Side-chain swaps in a nanobody against GrlR

The target is the T3SS negative regulator GrlR from Propionispira: MEKSLWSVDFHSHDLSFGSGIVAFIENTVVGGDLSFYYVGTYSEKNDELSATVTITQFSPGISVFGQLKECTVIITGKRENSKISFSGYVDQHPELEVVAYMEKLTNI

The starting binder is a nanobody, numbered sequentially along its chain, as is the target: DVQLQESGGGLVQAGGSLRLSCAASGSVDDFAVMGWWRQAPGKEREFVARIDSDGDIELADSVKGRFTISIDSAENTLALQMNRLKPEDTAVYYCFAFKFRRYWGQGTQVTVSS

In silico complex, binder last:
């Protein structure tokens, strides 16, 4: 996957929706929003992505994962041109679904 | 839709071994993650082991050195080899698979007597 910057729009059936920025740099994915930063690794095969991402709170705010200040999510995504739809679950809480939509902003 | 079916559970003495298998209706090589979770009576379901499509394995600290997870592509099964079993390993063991959606088996009982 090319080095690139993407917008991300989160959905969770437990909490309010949020927005953030994500960069793909080689096999690393990094990003953040108003309250959380993201660090993880990803792989791409054809137009499918798989990633393991740790999400850590750095400022007070509403958590889409309830009271958790840090969690790891396991996600898969399907890329169509400049858009990625992905879904997954929280590693320690597989009942907690994560859904997000990403749109490419620019190459880096 | 994906169906997962566990087998190999049973009663075993402490220190013994069991091998669990999970048959999938789709190819076991097509999932992003496959793994095992367990739930003891009165407790929440807890992680045991997972293997991803790159072959990277993670085990819970409580089972490291005792349990081994593997995919058998020829038999189209996920396996969990459980050695040196302890009474604390008594639980219902669930097969788990993930690609876009989460899939769970119905579970198999493992009982370790002292």
């Amino acid at each position: 996957m090319e080095k690139s910057l993407w917008s991300v729009d989160f959905h969770s059936h437990d909490l309010s929706f949020g927005s953030g920025i994500v960069a793909f740099i080689e096999n690393t994915v990094v990003g953040g929003d108003l309250s959380f930063y993201y660090v993880g690794t990803y792989s791409e095969k054809n137009d499918e992505l798989s990633a393991t991402v740790t999400i850590t709170q750095f400022s007070p705010g509403i958590s889409v994962f309830g009271q958790l200040k840090e969690c790891t999510v396991i996600i898969t995504g399907k890329r169509e041109n400049s858009k990625i739809s992905f879904s997954g679950y929280v590693d320690q809480h597989p009942e907690l679904e994560v859904v997000a939509y990403m749109e490419k902003l620019t190459n880096i | 839709d994906v169906q997962l079916q566990e087998s190999g559970g049973g009663l075993v003495q402490a220190g013994g071994s069991l091998r669990l298998s999970c048959a999938a209706s789709g190819s076991v090589d097509d999932f992003a993650v496959m793994g095992w979770w367990r739930q003891a009576p009165g407790k929440e379901r807890e992680f045991v082991a997972r293997i991803d499509s790159d072959g990277d394995i993670e085990l819970a600290d409580s089972v490291k050195g005792r349990f081994t997870i593997s995919i058998d592509s020829a038999e189209n099964t996920l396996a969990l080899q459980m050695n040196r079993l302890k009474p604390e390993d008594t639980a219902v063991y669930y097969c788990f698979a993930f690609k876009f959606r989460r899939y769970w088996g119905q579970g198999t009982q493992v009982t370790v007597s002292s």

All structures and changes in binding described here are computed predictions, unconfirmed by measurement.

The first step swaps F to N at position 96, F to P at position 98 and R to S at position 102, all in the binder's CDR3. F96 rests on target Y89, F98 covers target I74 to T76 and S87 to Y89, and R102 lies against target Y89 and E97 while hydrogen bonding to the backbone of P94 and E95. With these swaps, predicted binding appears greatly diminished. No reliable complex emerges, plausibly because so much contact surface goes at once.

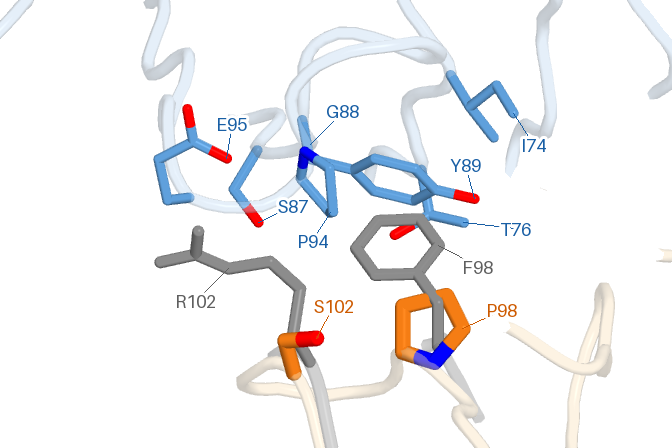
F to P at 98 and R to S at 102, overlaid on the earlier pose near target I74, Y89 and P94, with old side chains gray, new ones orange and target residues blue. Each close-up shows one of several predicted models, with close polar atoms joined by dashes; the text goes by what most predictions agree on, which may be fewer bonds.

Next comes R to L at position 50 in CDR2, where the arginine lies against target I74 and forms a salt bridge with D91. Predicted binding under this swap is severely impaired, and the binder finds no convincing placement. Leucine could suit I74 but offers the D91 carboxylate no polar partner.

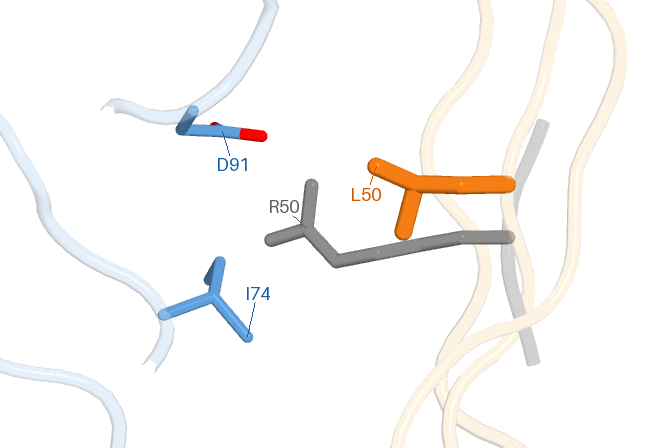
R to L at 50, with target I74 and D91.

Another step pairs D to G at position 54, which grazes target S43, with R to K at position 102, beside target P94 and E97. The pair is predicted to strengthen binding greatly and becomes the baseline. G54 makes no lasting contact, while K102 keeps the hydrogen bond to the P94 backbone and forms a salt bridge with E97. Binder D30 gains a salt bridge with target K45, and binder D52 a hydrogen bond to target T52, although binder W104 leaves P94 and F100 loses its bond to S87. Better charge pairing may explain the gain, but neither swap can be credited alone.

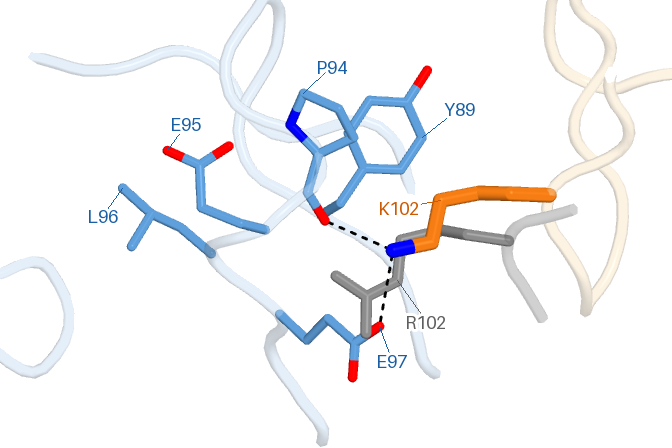
R to K at 102, with target Y89, P94 and E97.

The binder then takes A to Y at position 32 in CDR1, lightly touching target S50, I74 and T76, and F to L at position 98, on the patch from I74 to Y89. This lowers predicted affinity sharply, leaving no dependable pose. Tyrosine may crowd a tight space, or leucine may cover too little of the strands.

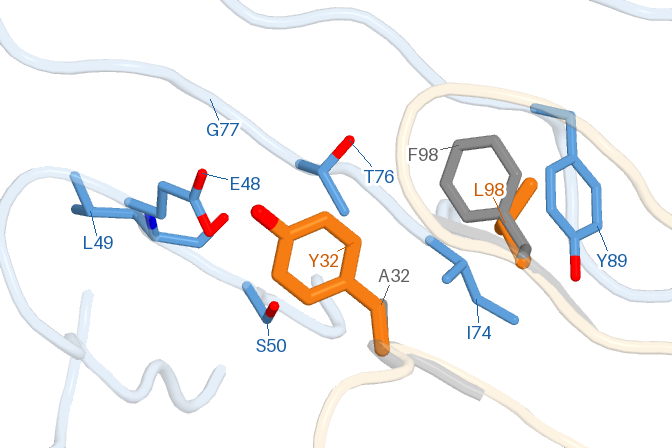
F to L at 98 and A to Y at 32, overlaid on the earlier pose near target S50, I74, T76 and Y89.

R to N at position 50 replaces the partner of target D91. With it comes F to W at position 100 in CDR3, where the ring lies on target E48 and T76 to K78. In this variant, modelled recognition is poorer. W100 keeps those contacts, but N50 offers D91 only a hydrogen bond, binder E58 sits close to that like charge, and the bonds from binder D30 and D52 disappear. Losing the positive charge is a likely cause.

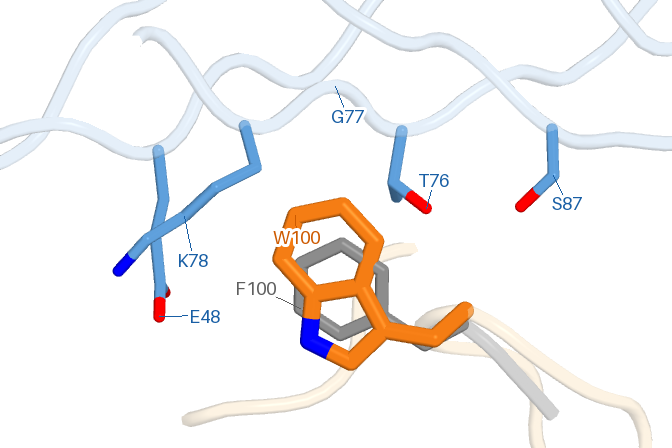
F to W at 100, with target E48, T76, G77, K78 and S87.

The following step combines V to T at position 33, a CDR1 residue against target I74, with S to T at position 53, which brushes target S43 and S50. The variant is expected to bind far less tightly than the baseline. T33 still meets I74 and T53 still brushes S43, so the contacts explain little, though a hydroxyl beside nonpolar I74 may be costly.

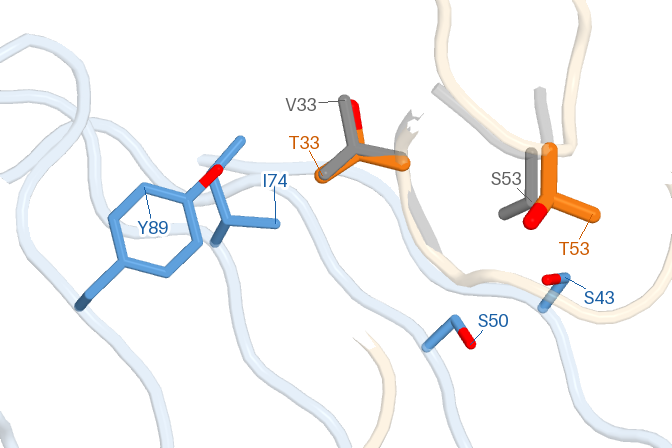
V to T at 33 and S to T at 53, with target S43, S50 and I74.

S to K at position 53, near target S43 and S50, is tried with K to R at position 102, the partner of target P94 and E97. In their presence, predicted binding appears much diminished, with no settled complex. A long lysine may fit poorly at 53, but the step also undoes part of the earlier gainful pair.

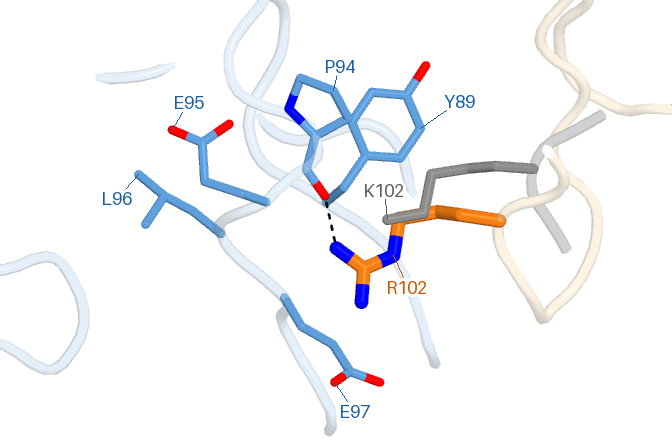
K to R at 102, with target Y89, P94 and E97.

F to T at position 100 removes the ring lying over target E48 and T76 to K78. Computed binding under this swap is impaired. Threonine only skims T76 and S87, and a new backbone hydrogen bond from binder K99 to T76 does not compensate. This site seems to need a broad side chain.

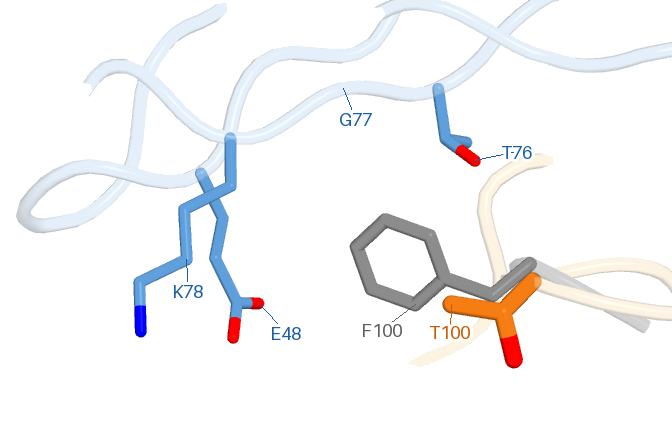
F to T at 100, with target E48, T76, G77 and K78.

F to L at position 31 and R to S at position 101 alter residues without lasting target contact, and they accompany K to R at position 102, beside target P94 and E97. The combination is predicted to weaken binding greatly. R102 keeps the lysine's bonds and adds packing on Y89 and E97, yet binder V33 leaves I74 and binder D52 loses its hydrogen bond. The contacts give no clear cause; the outlying residues may help shape the loops.

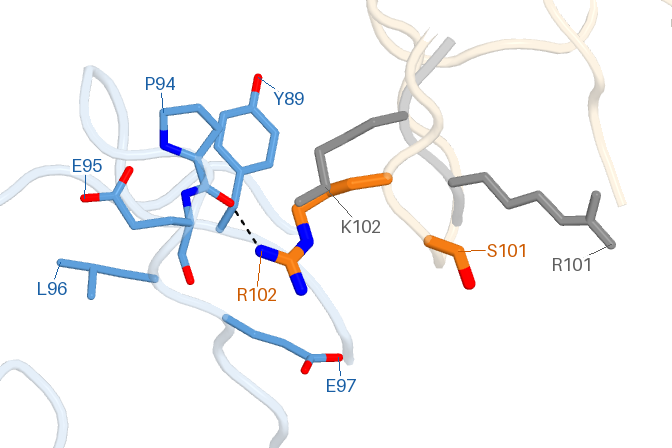
K to R at 102 and R to S at 101, with target Y89, P94 and E97.

F to I at position 96 changes the residue resting on target Y89. It lowers predicted affinity steeply, and no credible pose remains. Isoleucine is also hydrophobic, so the flat shape of phenylalanine probably matters against the tyrosine ring.

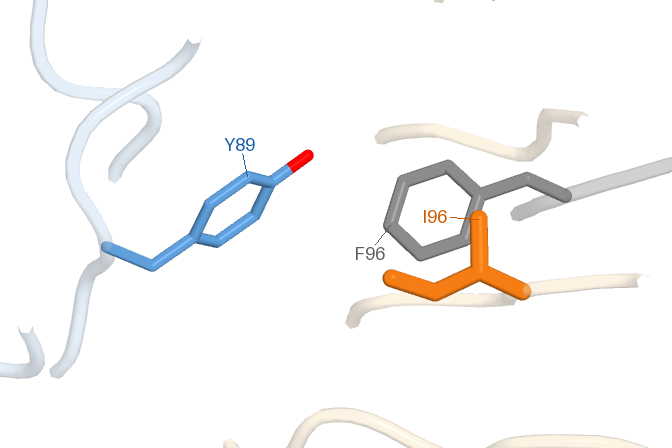
F to I at 96, with target Y89.

E to Y at position 58 alters a CDR2 residue in faint contact with target Q92. In this variant, predicted recognition is poorer. Tyrosine finds no steady partner, and binder D52 loses its bond to target T52. Other contacts are gained, so the cause is uncertain.

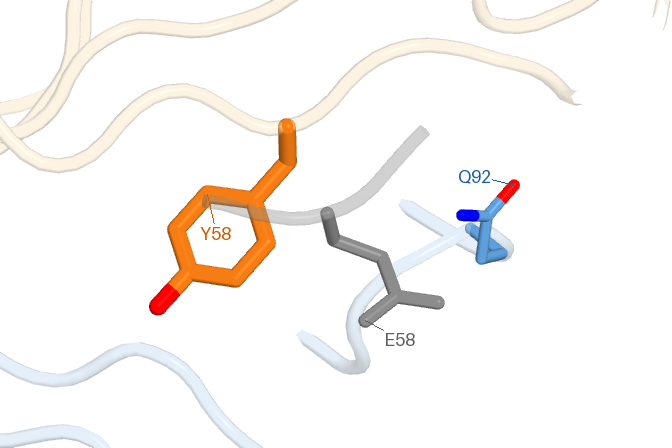
E to Y at 58, with target Q92.

V to A at position 33 trims the side chain against target I74. The variant is expected to bind more tightly and becomes the baseline. Alanine still reaches I74, while binder R50 now packs there too, F100 regains its backbone bond to target S87, and K102 settles against P94. A smaller nonpolar group probably lets its neighbours seat more closely.

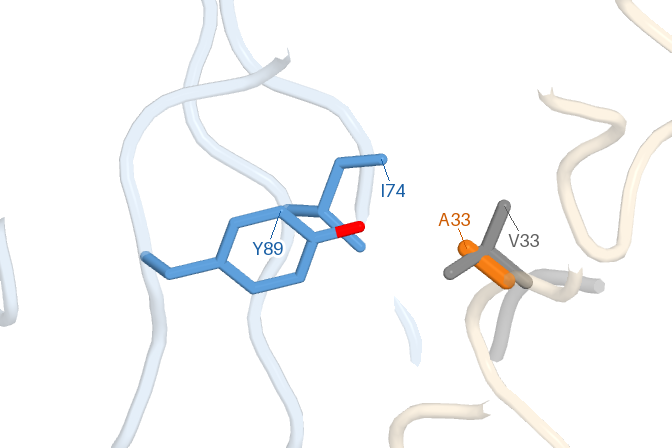
V to A at 33, with target I74 and Y89.

F to W at position 100, over target E48 and T76 to K78, is now tried alone. In its presence, predicted binding appears essentially unaffected, and the baseline keeps phenylalanine. The indole reaches target F86 and S87 but gives up E48 and the backbone bond to T76, an apparently even trade. This points to position 50 as the trouble in the earlier pairing.

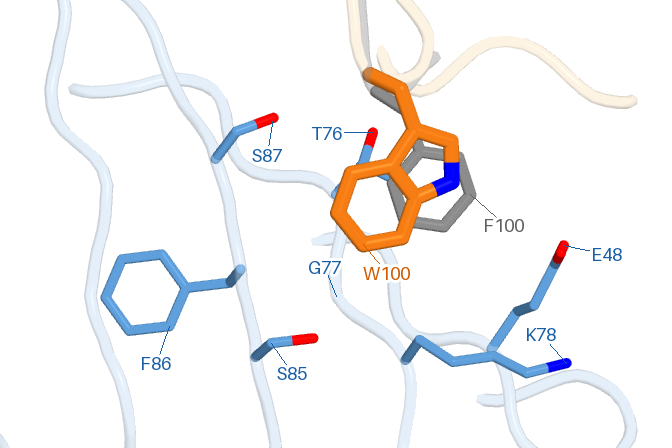
F to W at 100, with target T76, K78, F86 and S87.

R to K at position 50, facing target I74 and D91, joins F to L at position 96 and F to L at position 98, both against target Y89. Modelled binding is badly impaired, and the complex has no trustworthy arrangement. Losing both rings is a plausible cause, so whether lysine alone could serve at 50 stays open.

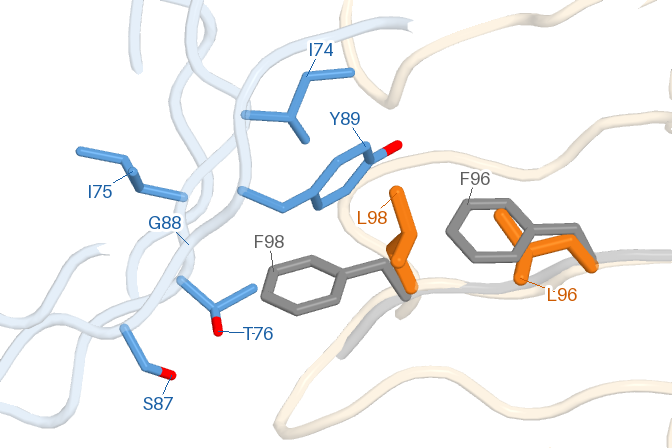
F to L at 98 and at 96, overlaid on the earlier pose near target I74, T76 and Y89.

F to I at position 98 changes only the residue spanning target I74 to T76 and S87 to Y89. It is predicted to weaken binding greatly, with no reliable docking. Glycine's lack of a side chain at target G88 probably leaves a flat floor, which a branched group covers poorly.

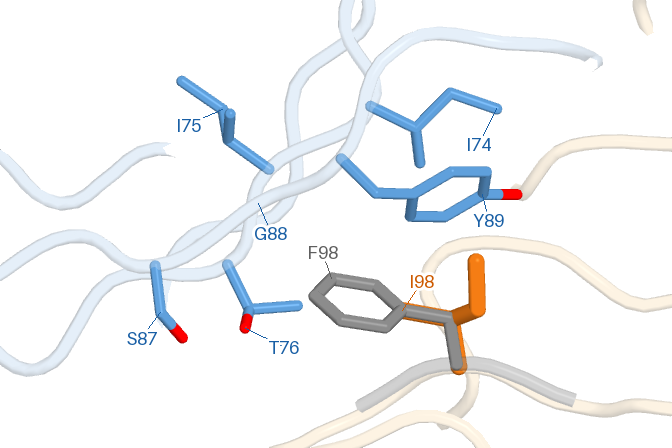
F to I at 98, overlaid on the earlier pose near target I74, T76, G88 and Y89.

A to G at position 32, near target S50 and T76, comes with R to Y at position 50, the partner of target D91, and F to Y at position 96, on target Y89. Together they lower computed affinity sharply. G32 remains in light contact, Y50 keeps the packing on I74 but trades the salt bridge for a hydrogen bond, and Y96 hydrogen bonds to Y89 instead of packing on it. These bonds seem poor replacements, though no single swap can be blamed.

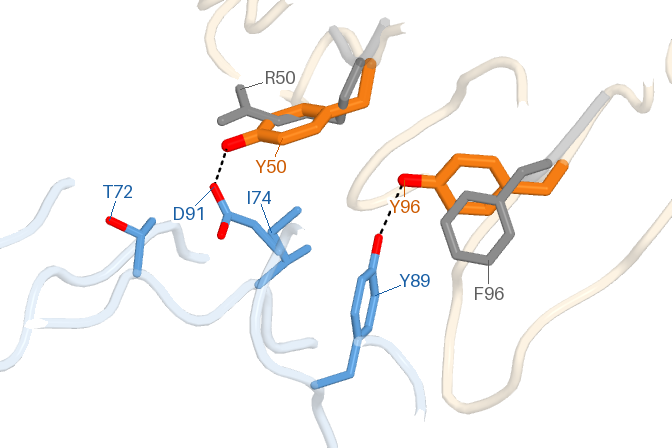
R to Y at 50 and F to Y at 96, with target I74, Y89 and D91.

F to V at position 98 puts a smaller group over the target strands around T76 and G88. In this variant, predicted recognition is far poorer, without a well-defined pose. Like isoleucine, valine presumably cannot span the patch.

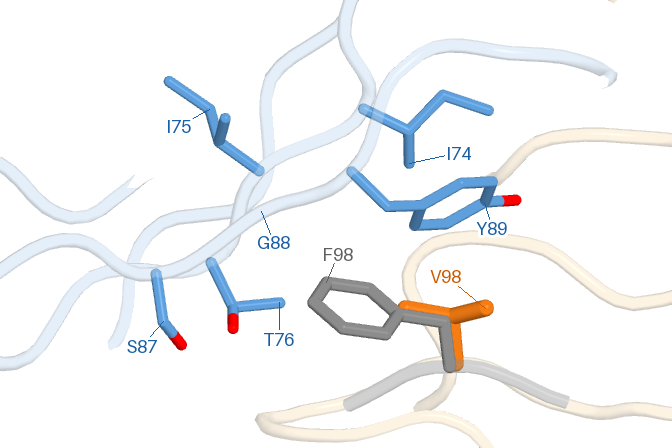
F to V at 98, overlaid on the earlier pose near target I74, T76, G88 and Y89.

F to M at position 98, over those same strands, is paired with K to H at position 99, which forms a salt bridge with target E48. The variant is expected to bind much less tightly than the baseline. Methionine holds only G88 and Y89, and the mostly neutral histidine merely brushes E48 and T76. Lost coverage and lost charge could both contribute.

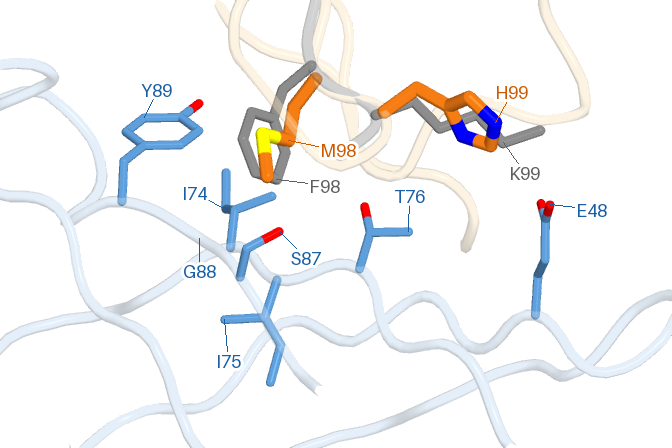
F to M at 98 and K to H at 99, with target E48, T76, G88 and Y89.

A to S at position 32, lightly touching target S50 and I74 to T76, comes with D to T at position 52, hydrogen bonded to target T52, and F to W at position 98, over the strands around G88. In their presence, predicted binding appears enhanced, and all are carried forward. S32 hydrogen bonds to target S50, T76 and the I75 backbone, while the binder's new threonine packs on I74. W98 covers target S87 to Y89 and E97, and hydrogen bonds to T76 and the S87 backbone. Combining a broad ring with well-placed polar groups likely helps, though the contributions are not separated.

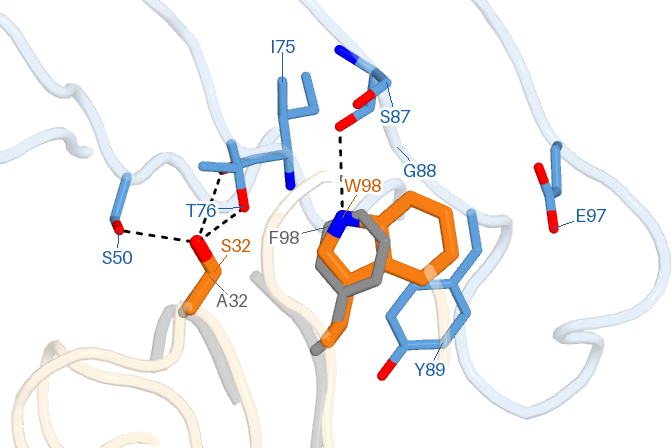
F to W at 98 and A to S at 32, with target S50, I75, T76, S87 and Y89.

This is the best design overall, carrying S32, A33, T52, G54, W98 and K102, and it is predicted with a confident interface to bind far better than the start: DVQLQESGGGLVQAGGSLRLSCAASGSVDDFSAMGWWRQAPGKEREFVARITSGGDIELADSVKGRFTISIDSAENTLALQMNRLKPEDTAVYYCFAWKFRKYWGQGTQVTVSS

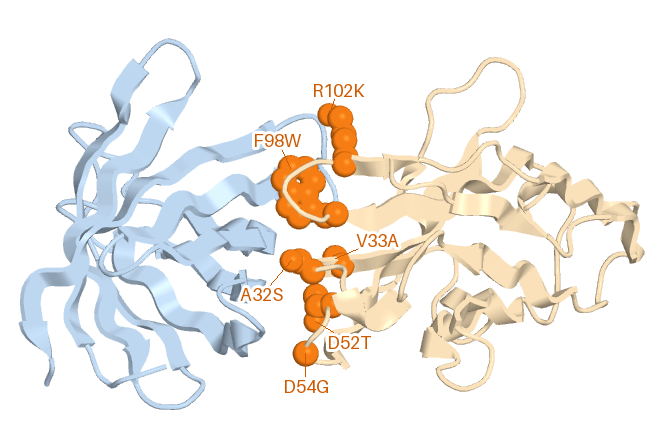
The final complex, with the target pale blue, the binder pale orange and side chains that differ from the start as orange spheres.

The predictions favor an aromatic CDR3 laid across the target's strands: phenylalanine at binder position 96 against Y89, tryptophan or phenylalanine at 98 over G88, and either ring at 100 along T76 to K78. Small binder residues suit the neighbouring surface, with alanine at 33 on I74 and, as part of a combined change, serine at 32 and threonine at 52. Framework W37 and F47 rest on the target loop around Q92.

Around this core, the favored design pairs binder R50 with target D91, K99 with E48, K102 with E97, and D30 with K45. The predictions argue against replacing the CDR3 rings with aliphatic or small polar side chains and against removing the charge at 50. More tentatively, since those swaps come only in combinations, they disfavor bulk at 32 or 53 and a polar group at 33.